# Antibody mutants against an HPt domain-containing protein

The target is an HPt domain-containing protein from Candidatus Marinimicrobia.

Target sequence: MTEDYLNDPEFIIIRREYLDDLRAKAPENLASAQAGNFEPVRTFGHNLKGNGTSFGFQRISELGADIEKAAIEGAQDILLDRLPKLIEFLGEVTL

Starting Fv, numbered sequentially along each chain: VH: EVQLVESGGGLVQPGGSLRLSCAASEFTISTVSMSWVRQAPGKGLEWVSVIYIGSVTSYADSVKGRFTISRDNSKNTLYLQMNSLRAEDTGVYYCARENAFYFLYWGQGTLVTVSS VL: DIQMTQSPSSLSASVGDRVTITCQASQDLGNYLNWYQQKPGKAPKLLIFDTKILQTGVPSRFSASGSGTDFTFTISSLQPEDIATYYCHQDFYSPSTFGQGTRLEIK

Backbone model:
Amino acid sequence: MTEDYLNDPEFIIIRREYLDDLRAKAPENLASAQAGNFEPVRTFGHNLKGNGTSFGFQRISELGADIEKAAIEGAQDILLDRLPKLIEFLGEVTL
Amino acid sequence: EVQLVESGGGLVQPGGSLRLSCAASEFTISTVSMSWVRQAPGKGLEWVSVIYIGSVTSYADSVKGRFTISRDNSKNTLYLQMNSLRAEDTGVYYCARENAFYFLYWGQGTLVTVSS
Amino acid sequence: DIQMTQSPSSLSASVGDRVTITCQASQDLGNYLNWYQQKPGKAPKLLIFDTKILQTGVPSRFSASGSGTDFTFTISSLQPEDIATYYCHQDFYSPSTFGQGTRLEIK
């Protein structure tokens, strides 16, 4: 798969904004999952699943699918594994 | 450079306790997930425990209820408190930093020997 | 728990040989499989992550491929310094699990 469009300077700015938004939201969603409040986490997972690959981050979409499913099922233990791993990934990605 | 240095291993009798330490440098231990991984003599690697970002913990079934992972952020140090030790707990204990889905940074390990 | 089975458990090969190690997972991992090298008395060293991506500083004679449940690790031309035990590893699902290891010796 060619990814030349992902390196377009204007799209890199949008991709950085996407990452920065997720960096702000992921810790809030971890706290929600710890508190047993799964509805905002379901929405967050749904959006990650749908958007990650389009921004060039297949890993984000895959984590998002797991997060959405776990939130629907009320599987708090899975959320407390998945969300820290998303946060770590977001901290290591650079554009 | 990132470094992880384990200490606290030694010889202990069955039923005894040890506390392992892992001093971290060049990163802040509270901003990542940290694991302990062990290796019995002549055997493979076995994950033992993780402390996640947000301080949620998880343990391998073989150590649950006997081992406690923790960290002291003021000392930038990870700990493993090992109680009710058994012969099968013998091995080299490594601390490792999680890098999303793999362990990039490892300590050199500390040997724990559980023997009468 | 995801069980990881490596084949072979041990092998001997000559300098310059092509060496292949396989890893089979009990569940679909997608592409979330890693390979480590461990030399005697040392900590494991990450060689390859996410199935096929070489860690910085790893020689190009190392490569890997696969997906799902079946993964392959290859040394294209074995060197004397490659004596080690090699482990496959997954950390995408909890608990983190390793293969049993493949001990590689050079004749």

All structures and binding outcomes reported here are computed predictions, not measurements.

## The third loops of both chains

Heavy-chain E98L underperforms the starting design, the initial template, in silico. E98, in CDR-H3, lies near the target's like-charged E88, so leucine might seem a relief. The mutant has no reliably modelled pose, however, and the contacts leave the decline unexplained.

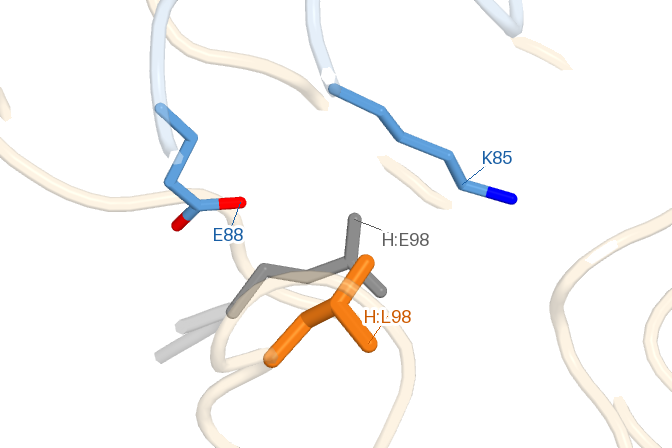
Heavy-chain E98L beside target K85 and E88, with the old side chain gray, the new one orange and target residues blue. Each close-up shows one of several predicted models, with close polar atoms joined by dashes; the text goes by what most predictions agree on, which may be fewer bonds.

Light-chain F92I is expected to be a much weaker binder. In CDR-L3, F92 rests against target L63 and R82 and hydrogen-bonds to R82 through its backbone. The mutant's placement is uncertain, suggesting that a branched aliphatic group cannot replace the flat ring.

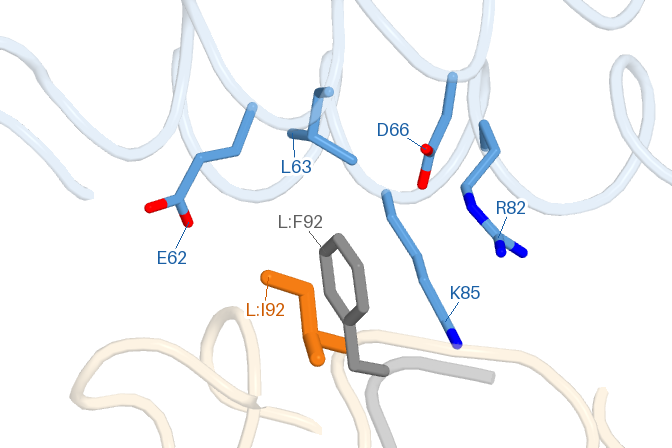
Light-chain F92I with target E62, L63, D66, R82 and K85.

With heavy-chain F101N, computed binding drops sharply. This CDR-H3 phenylalanine lies against target R59, L63 and K85, whose side chains all offer hydrocarbon surface. Small, polar asparagine probably cannot cover that patch, and no dependable pose emerges.

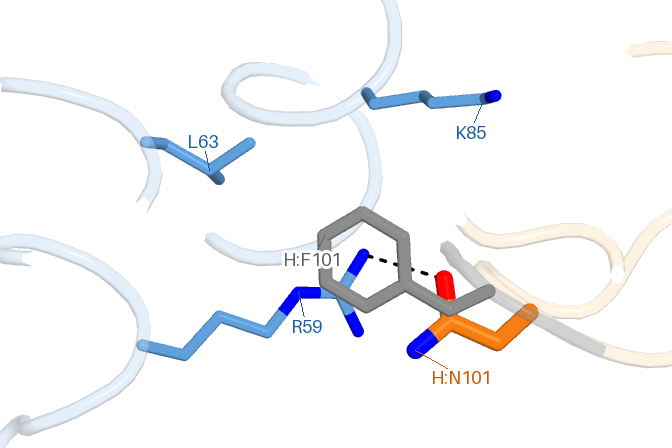
Heavy-chain F101N with target R59, L63 and K85.

## The heavy chain facing target D81 to E88

Heavy-chain Y52K comes out ahead in the prediction and becomes the template. In CDR-H2, Y52 hydrogen-bonds to target D81 and touches D81 and P84. Lysine keeps both packing contacts and replaces the hydrogen bond with a salt bridge, the likely source of the gain. Heavy-chain I53 also reaches P84, while light-chain Y32 and F92 lose their packing with target E62 and L63, respectively.

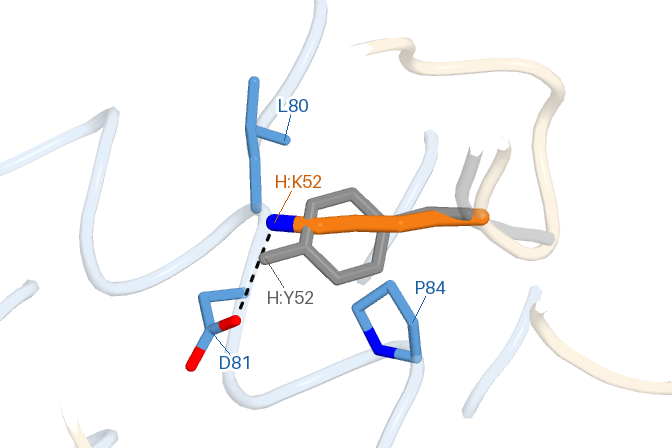
Heavy-chain Y52K with target L80, D81 and P84.

Heavy-chain S33E is predicted to be strongly deleterious. S33, in CDR-H1, hydrogen-bonds to target E88 through both backbone and side chain. The mutant cannot be placed with confidence, plausibly because glutamate brings bulk and negative charge next to that acid.

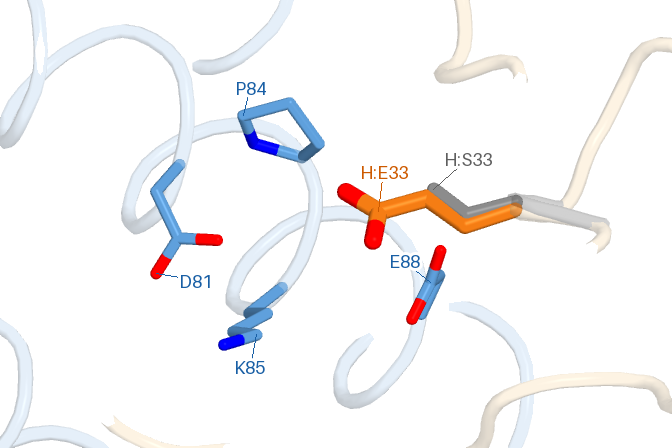
Heavy-chain S33E, laid onto the template's pose, with target D81, P84, K85 and E88.

## Light-chain loops and their heavy-chain neighbors

Light-chain F92Y far outperforms the template in silico and replaces it. Tyrosine retains phenylalanine's packing and backbone hydrogen bond with target R82 and adds a hydrogen bond to D66. The residues differ only by a hydroxyl, so this new bond probably accounts for the gain.

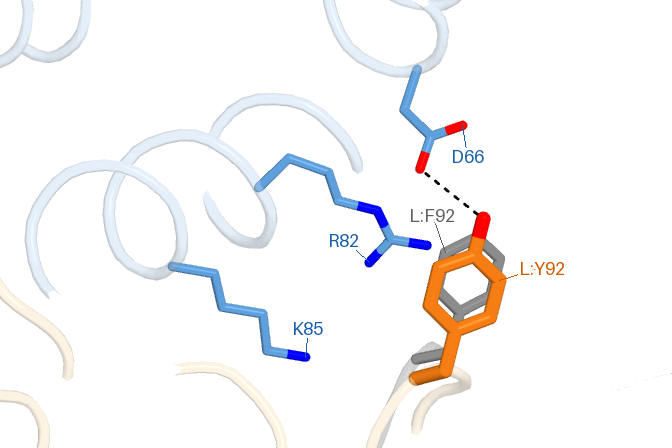
Light-chain F92Y with target D66, R82 and K85.

The mutant combining heavy-chain S33I with light-chain Y32F and D91E falls far behind in the prediction. In the template, S33 hydrogen-bonds to target E88, Y32 in CDR-L1 to R59 and E62, and the backbone of D91 in CDR-L3 to K85. The mutations remove two hydroxyls and lengthen an acid. The pose is unresolved, and no single mutation can be blamed.

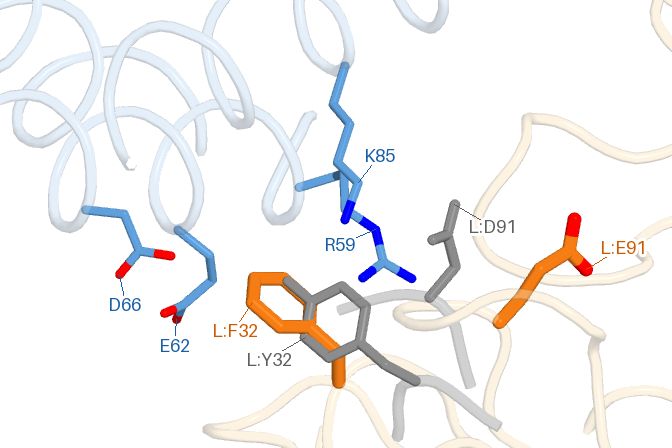
Light-chain Y32F and D91E with target R59, E62, D66 and K85.

Computed binding also goes down steeply for heavy-chain N99E with light-chain N31R and Y92F. Glutamate puts an acid where N99 touches target E92, arginine puts a base where N31 hydrogen-bonds to R59, and phenylalanine gives up the hydroxyl that reaches D66. Each change could contribute, but no trustworthy pose is available to distinguish them.

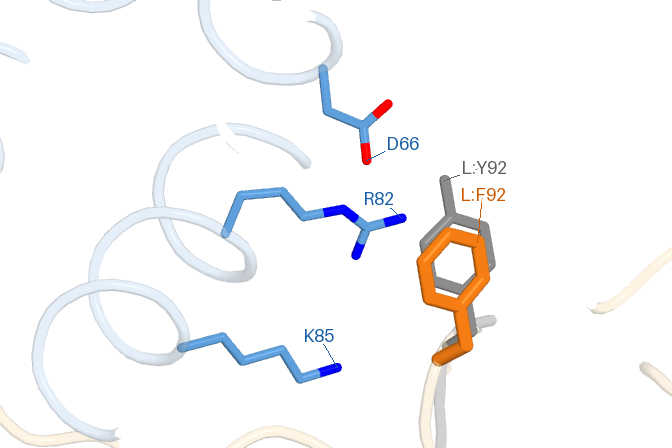
Light-chain Y92F, laid onto the template's pose, with target D66, R82 and K85.

Light-chain Y92I is expected to be a far weaker binder. Isoleucine has neither the ring that lies against target R82 nor the hydroxyl that bonds to D66. As with F92I, the pose is uncertain, reinforcing the inference that this site prefers an aromatic residue.

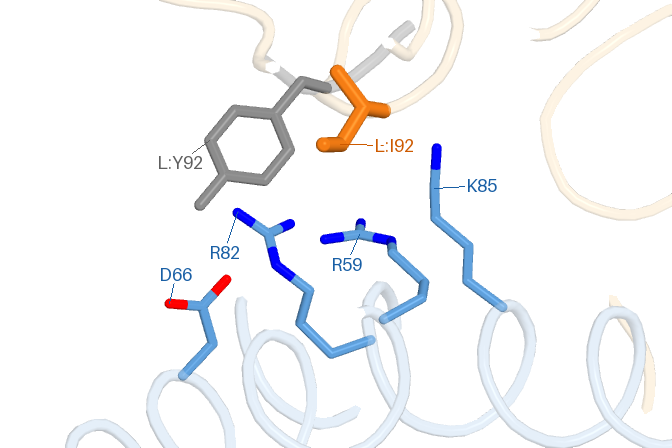
Light-chain Y92I with target R59, D66, R82 and K85.

Heavy-chain K52I with light-chain D50R and Y92H underperforms by a wide margin in silico. Isoleucine cannot form the salt bridge to target D81, arginine reverses the CDR-L2 charge that pairs with R59, and histidine is probably too short to reach D66. The complex is not modelled reliably, and the effects cannot be separated.

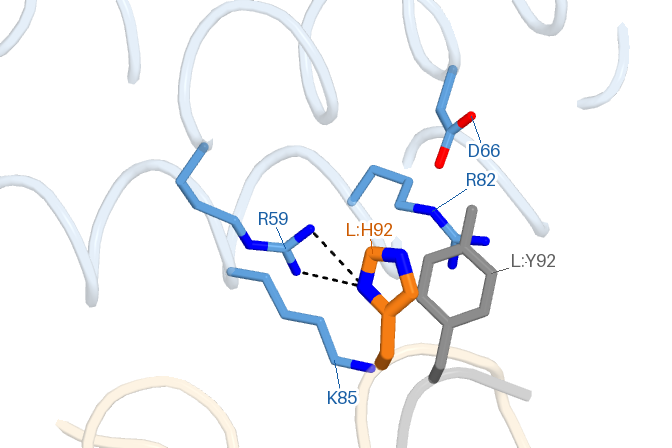
Light-chain Y92H with target R59, D66, R82 and K85.

Light-chain N31K is predicted to be neutral, and the template is kept. In CDR-L1, a hydrogen bond to target R59 gives way to a salt bridge with E62, but lysine also sits near R59's positive charge. Light-chain Y32 loses its hold on R59, while heavy-chain E98 gains a salt bridge with K85. Gains and losses appear to cancel.

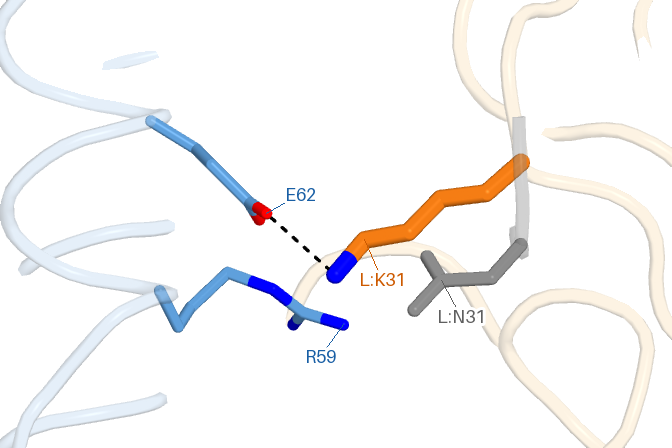
Light-chain N31K with target R59 and E62.

## Across the heavy-chain loops

Computed binding goes up with heavy-chain V56I, which is carried forward. In CDR-H2, valine touches target L80, whereas isoleucine reaches both L80 and Q34. The extra carbon probably fills the space between them better, although heavy-chain K52 loses its packing against D81.

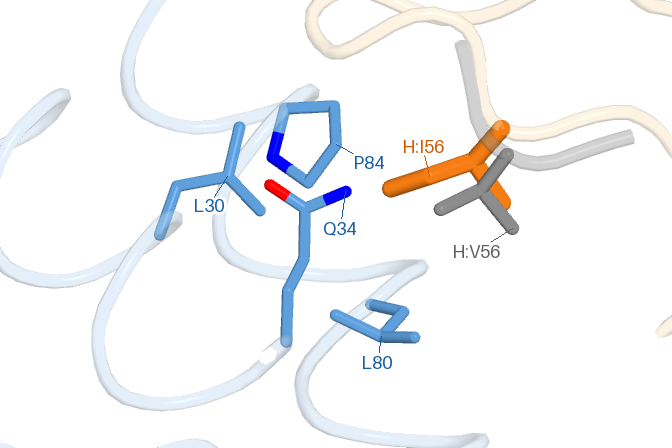
Heavy-chain V56I with target L30, Q34, L80 and P84.

Heavy-chain N99H comes out behind in the prediction. Asparagine and histidine both contact target E92, so the ring adds no new partner. Light-chain Y32 no longer rests against R59, but the contacts offer no clear explanation.

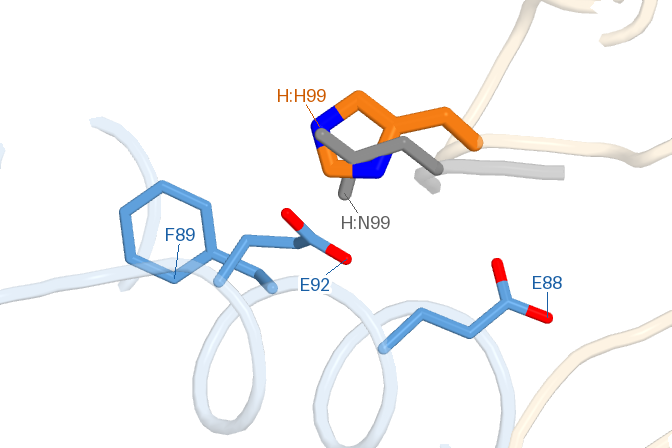
Heavy-chain N99H with target E88, F89 and E92.

Heavy-chain A100Y and F101I, together with light-chain Y32R, are predicted to be highly deleterious. Y100 settles against target R59, L63 and K85 but lacks alanine's backbone hydrogen bond to E88. Where F101 covers L63, R82 and K85, isoleucine keeps only K85. R32 merely grazes E62, forfeiting tyrosine's hydrogen bonds to R59 and E62, and heavy-chain N99 leaves E92. The new ring apparently cannot offset these combined losses.

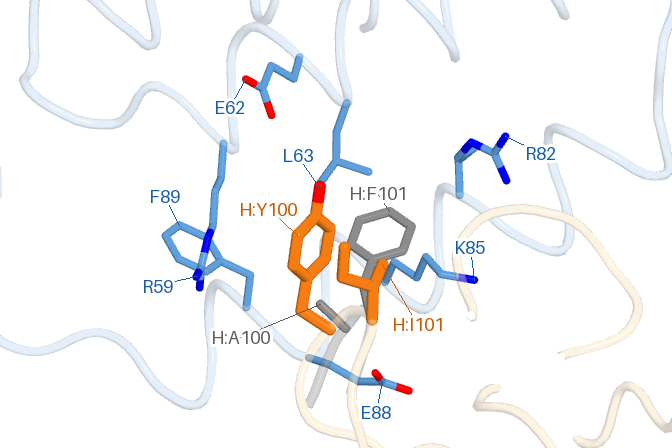
Heavy-chain A100Y and F101I with target R59, E62, L63, R82, K85, E88 and F89.

Heavy-chain M34I leaves computed binding essentially unchanged and is not retained. Neither residue at this CDR-H1 position makes lasting contact with the target, which fits the indifference to a conservative hydrophobic swap.

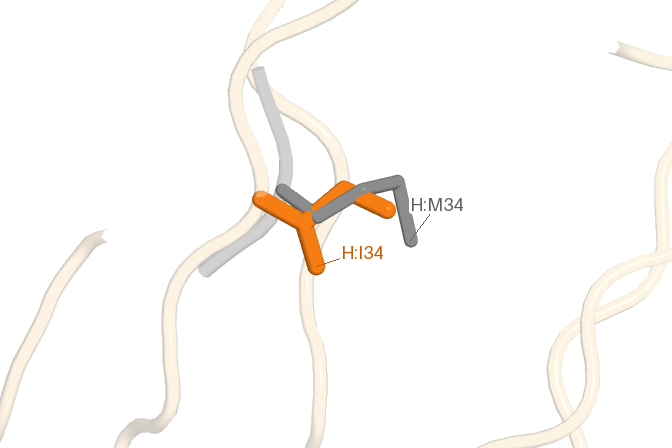
Heavy-chain M34I, with no target residue close enough to be drawn.

Heavy-chain S33G and E98L with light-chain N31K outperform the template in silico, and all three are carried forward. Glycine gives up serine's hydrogen bonds to target E88, while leucine removes the acid near E88 and only brushes that residue and K85. K31 forms a salt bridge with E62, where asparagine had only marginal contact with R59.

The surrounding heavy-chain contacts rearrange. The A100 backbone bond moves from target E88 to K85, K52 regains packing with D81 and I56 reaches L30, while G54 and N99 lose Q34 and E92, respectively. On earlier templates, E98L alone was predicted to be deleterious and N31K neutral, and S33G is never tested alone. The gain therefore belongs to the combination on this template.

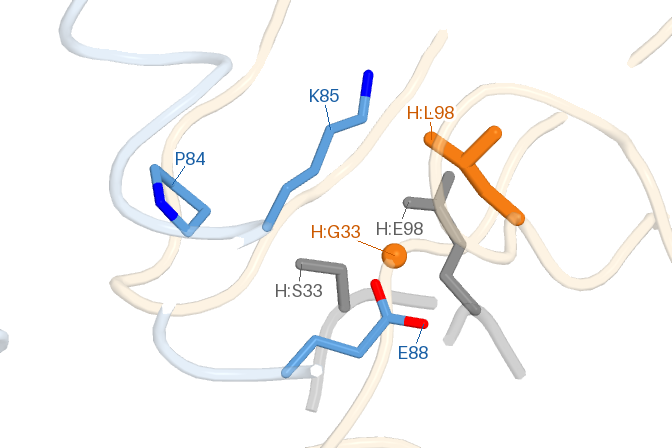
Heavy-chain E98L and S33G with target P84, K85 and E88.

## The second loops of both chains

Heavy-chain I56A is expected to be a much weaker binder. Isoleucine nestles against target L30 and L80, whereas alanine scarcely reaches L80. Together with V56I, this suggests that the site rewards enough hydrophobic bulk to fill it.

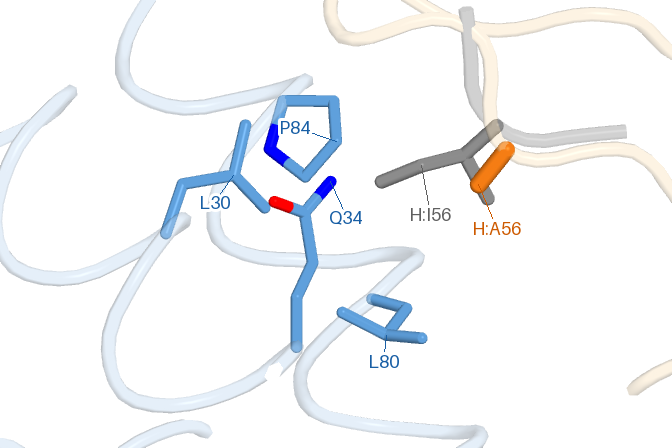
Heavy-chain I56A with target L30, Q34, L80 and P84.

Light-chain D50S comes out far behind in the prediction. D50 has only glancing contact with target R59 in this template, and serine has equally little with I14. The pose shifts, however, and heavy-chain R97 loses its salt bridge with E92. The aspartate may help orient the antibody, though its direct contacts do not explain so large a loss.

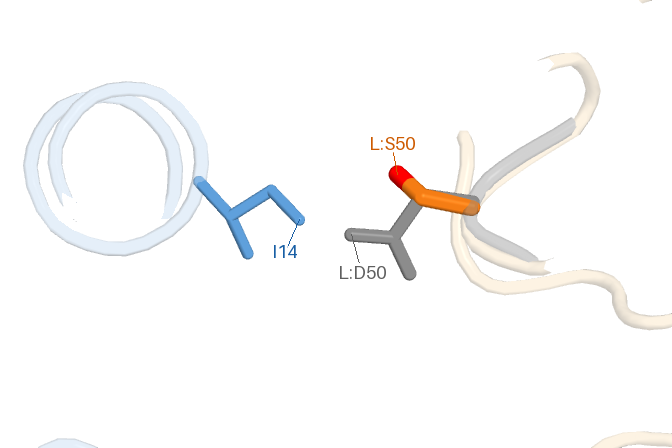
Light-chain D50S near target I14, with the old binder laid onto the new pose.

## What the target wants from a binder

The best design carries heavy-chain S33G, Y52K, V56I and E98L and light-chain N31K and F92Y. It is expected to be a much stronger binder than the starting design, and its interface is modelled with confidence.

Final sequence: VH: EVQLVESGGGLVQPGGSLRLSCAASEFTISTVGMSWVRQAPGKGLEWVSVIKIGSITSYADSVKGRFTISRDNSKNTLYLQMNSLRAEDTGVYYCARLNAFYFLYWGQGTLVTVSS VL: DIQMTQSPSSLSASVGDRVTITCQASQDLGKYLNWYQQKPGKAPKLLIFDTKILQTGVPSRFSASGSGTDFTFTISSLQPEDIATYYCHQDYYSPSTFGQGTRLEIK

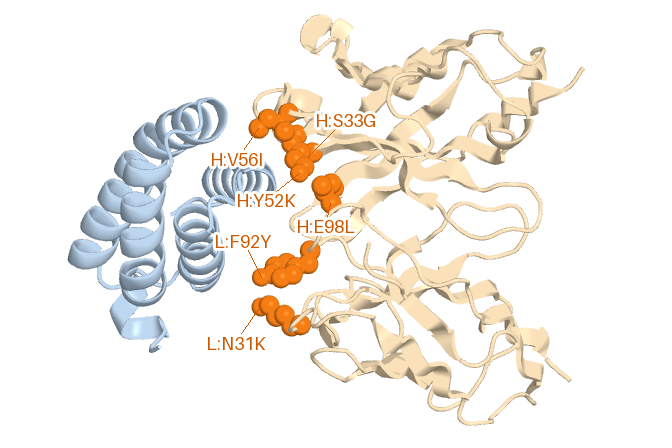
The final complex, with the target pale blue, the binder pale orange and side chains that differ from the start as orange spheres.

The predictions favor aromatic residues at the center of the interface. Light-chain Y92 lies against target R82 and offers its hydroxyl to D66, while heavy-chain F101 covers L63, R82 and K85. At the edge, they favor isoleucine at heavy-chain position 56, against target L30 and L80. Heavy-chain I53 contacts P84, I87 and E88, although it is never varied.

Complementary charges surround this core. Heavy-chain K52 pairs with target D81, the best-supported pairing because Y52K is tested alone. Heavy-chain R97 pairs with E92, and light-chain K31 and D91 with E62 and K85, respectively. The predictions also favor keeping light-chain D50 and a small residue at heavy-chain position 33.

They disfavor isoleucine at light-chain position 92, asparagine in place of heavy-chain F101, alanine at heavy-chain position 56, histidine at heavy-chain position 99 and glutamate at heavy-chain position 33, beside target E88. Removing the acid at heavy-chain position 98 is favored only in the company of the other mutations.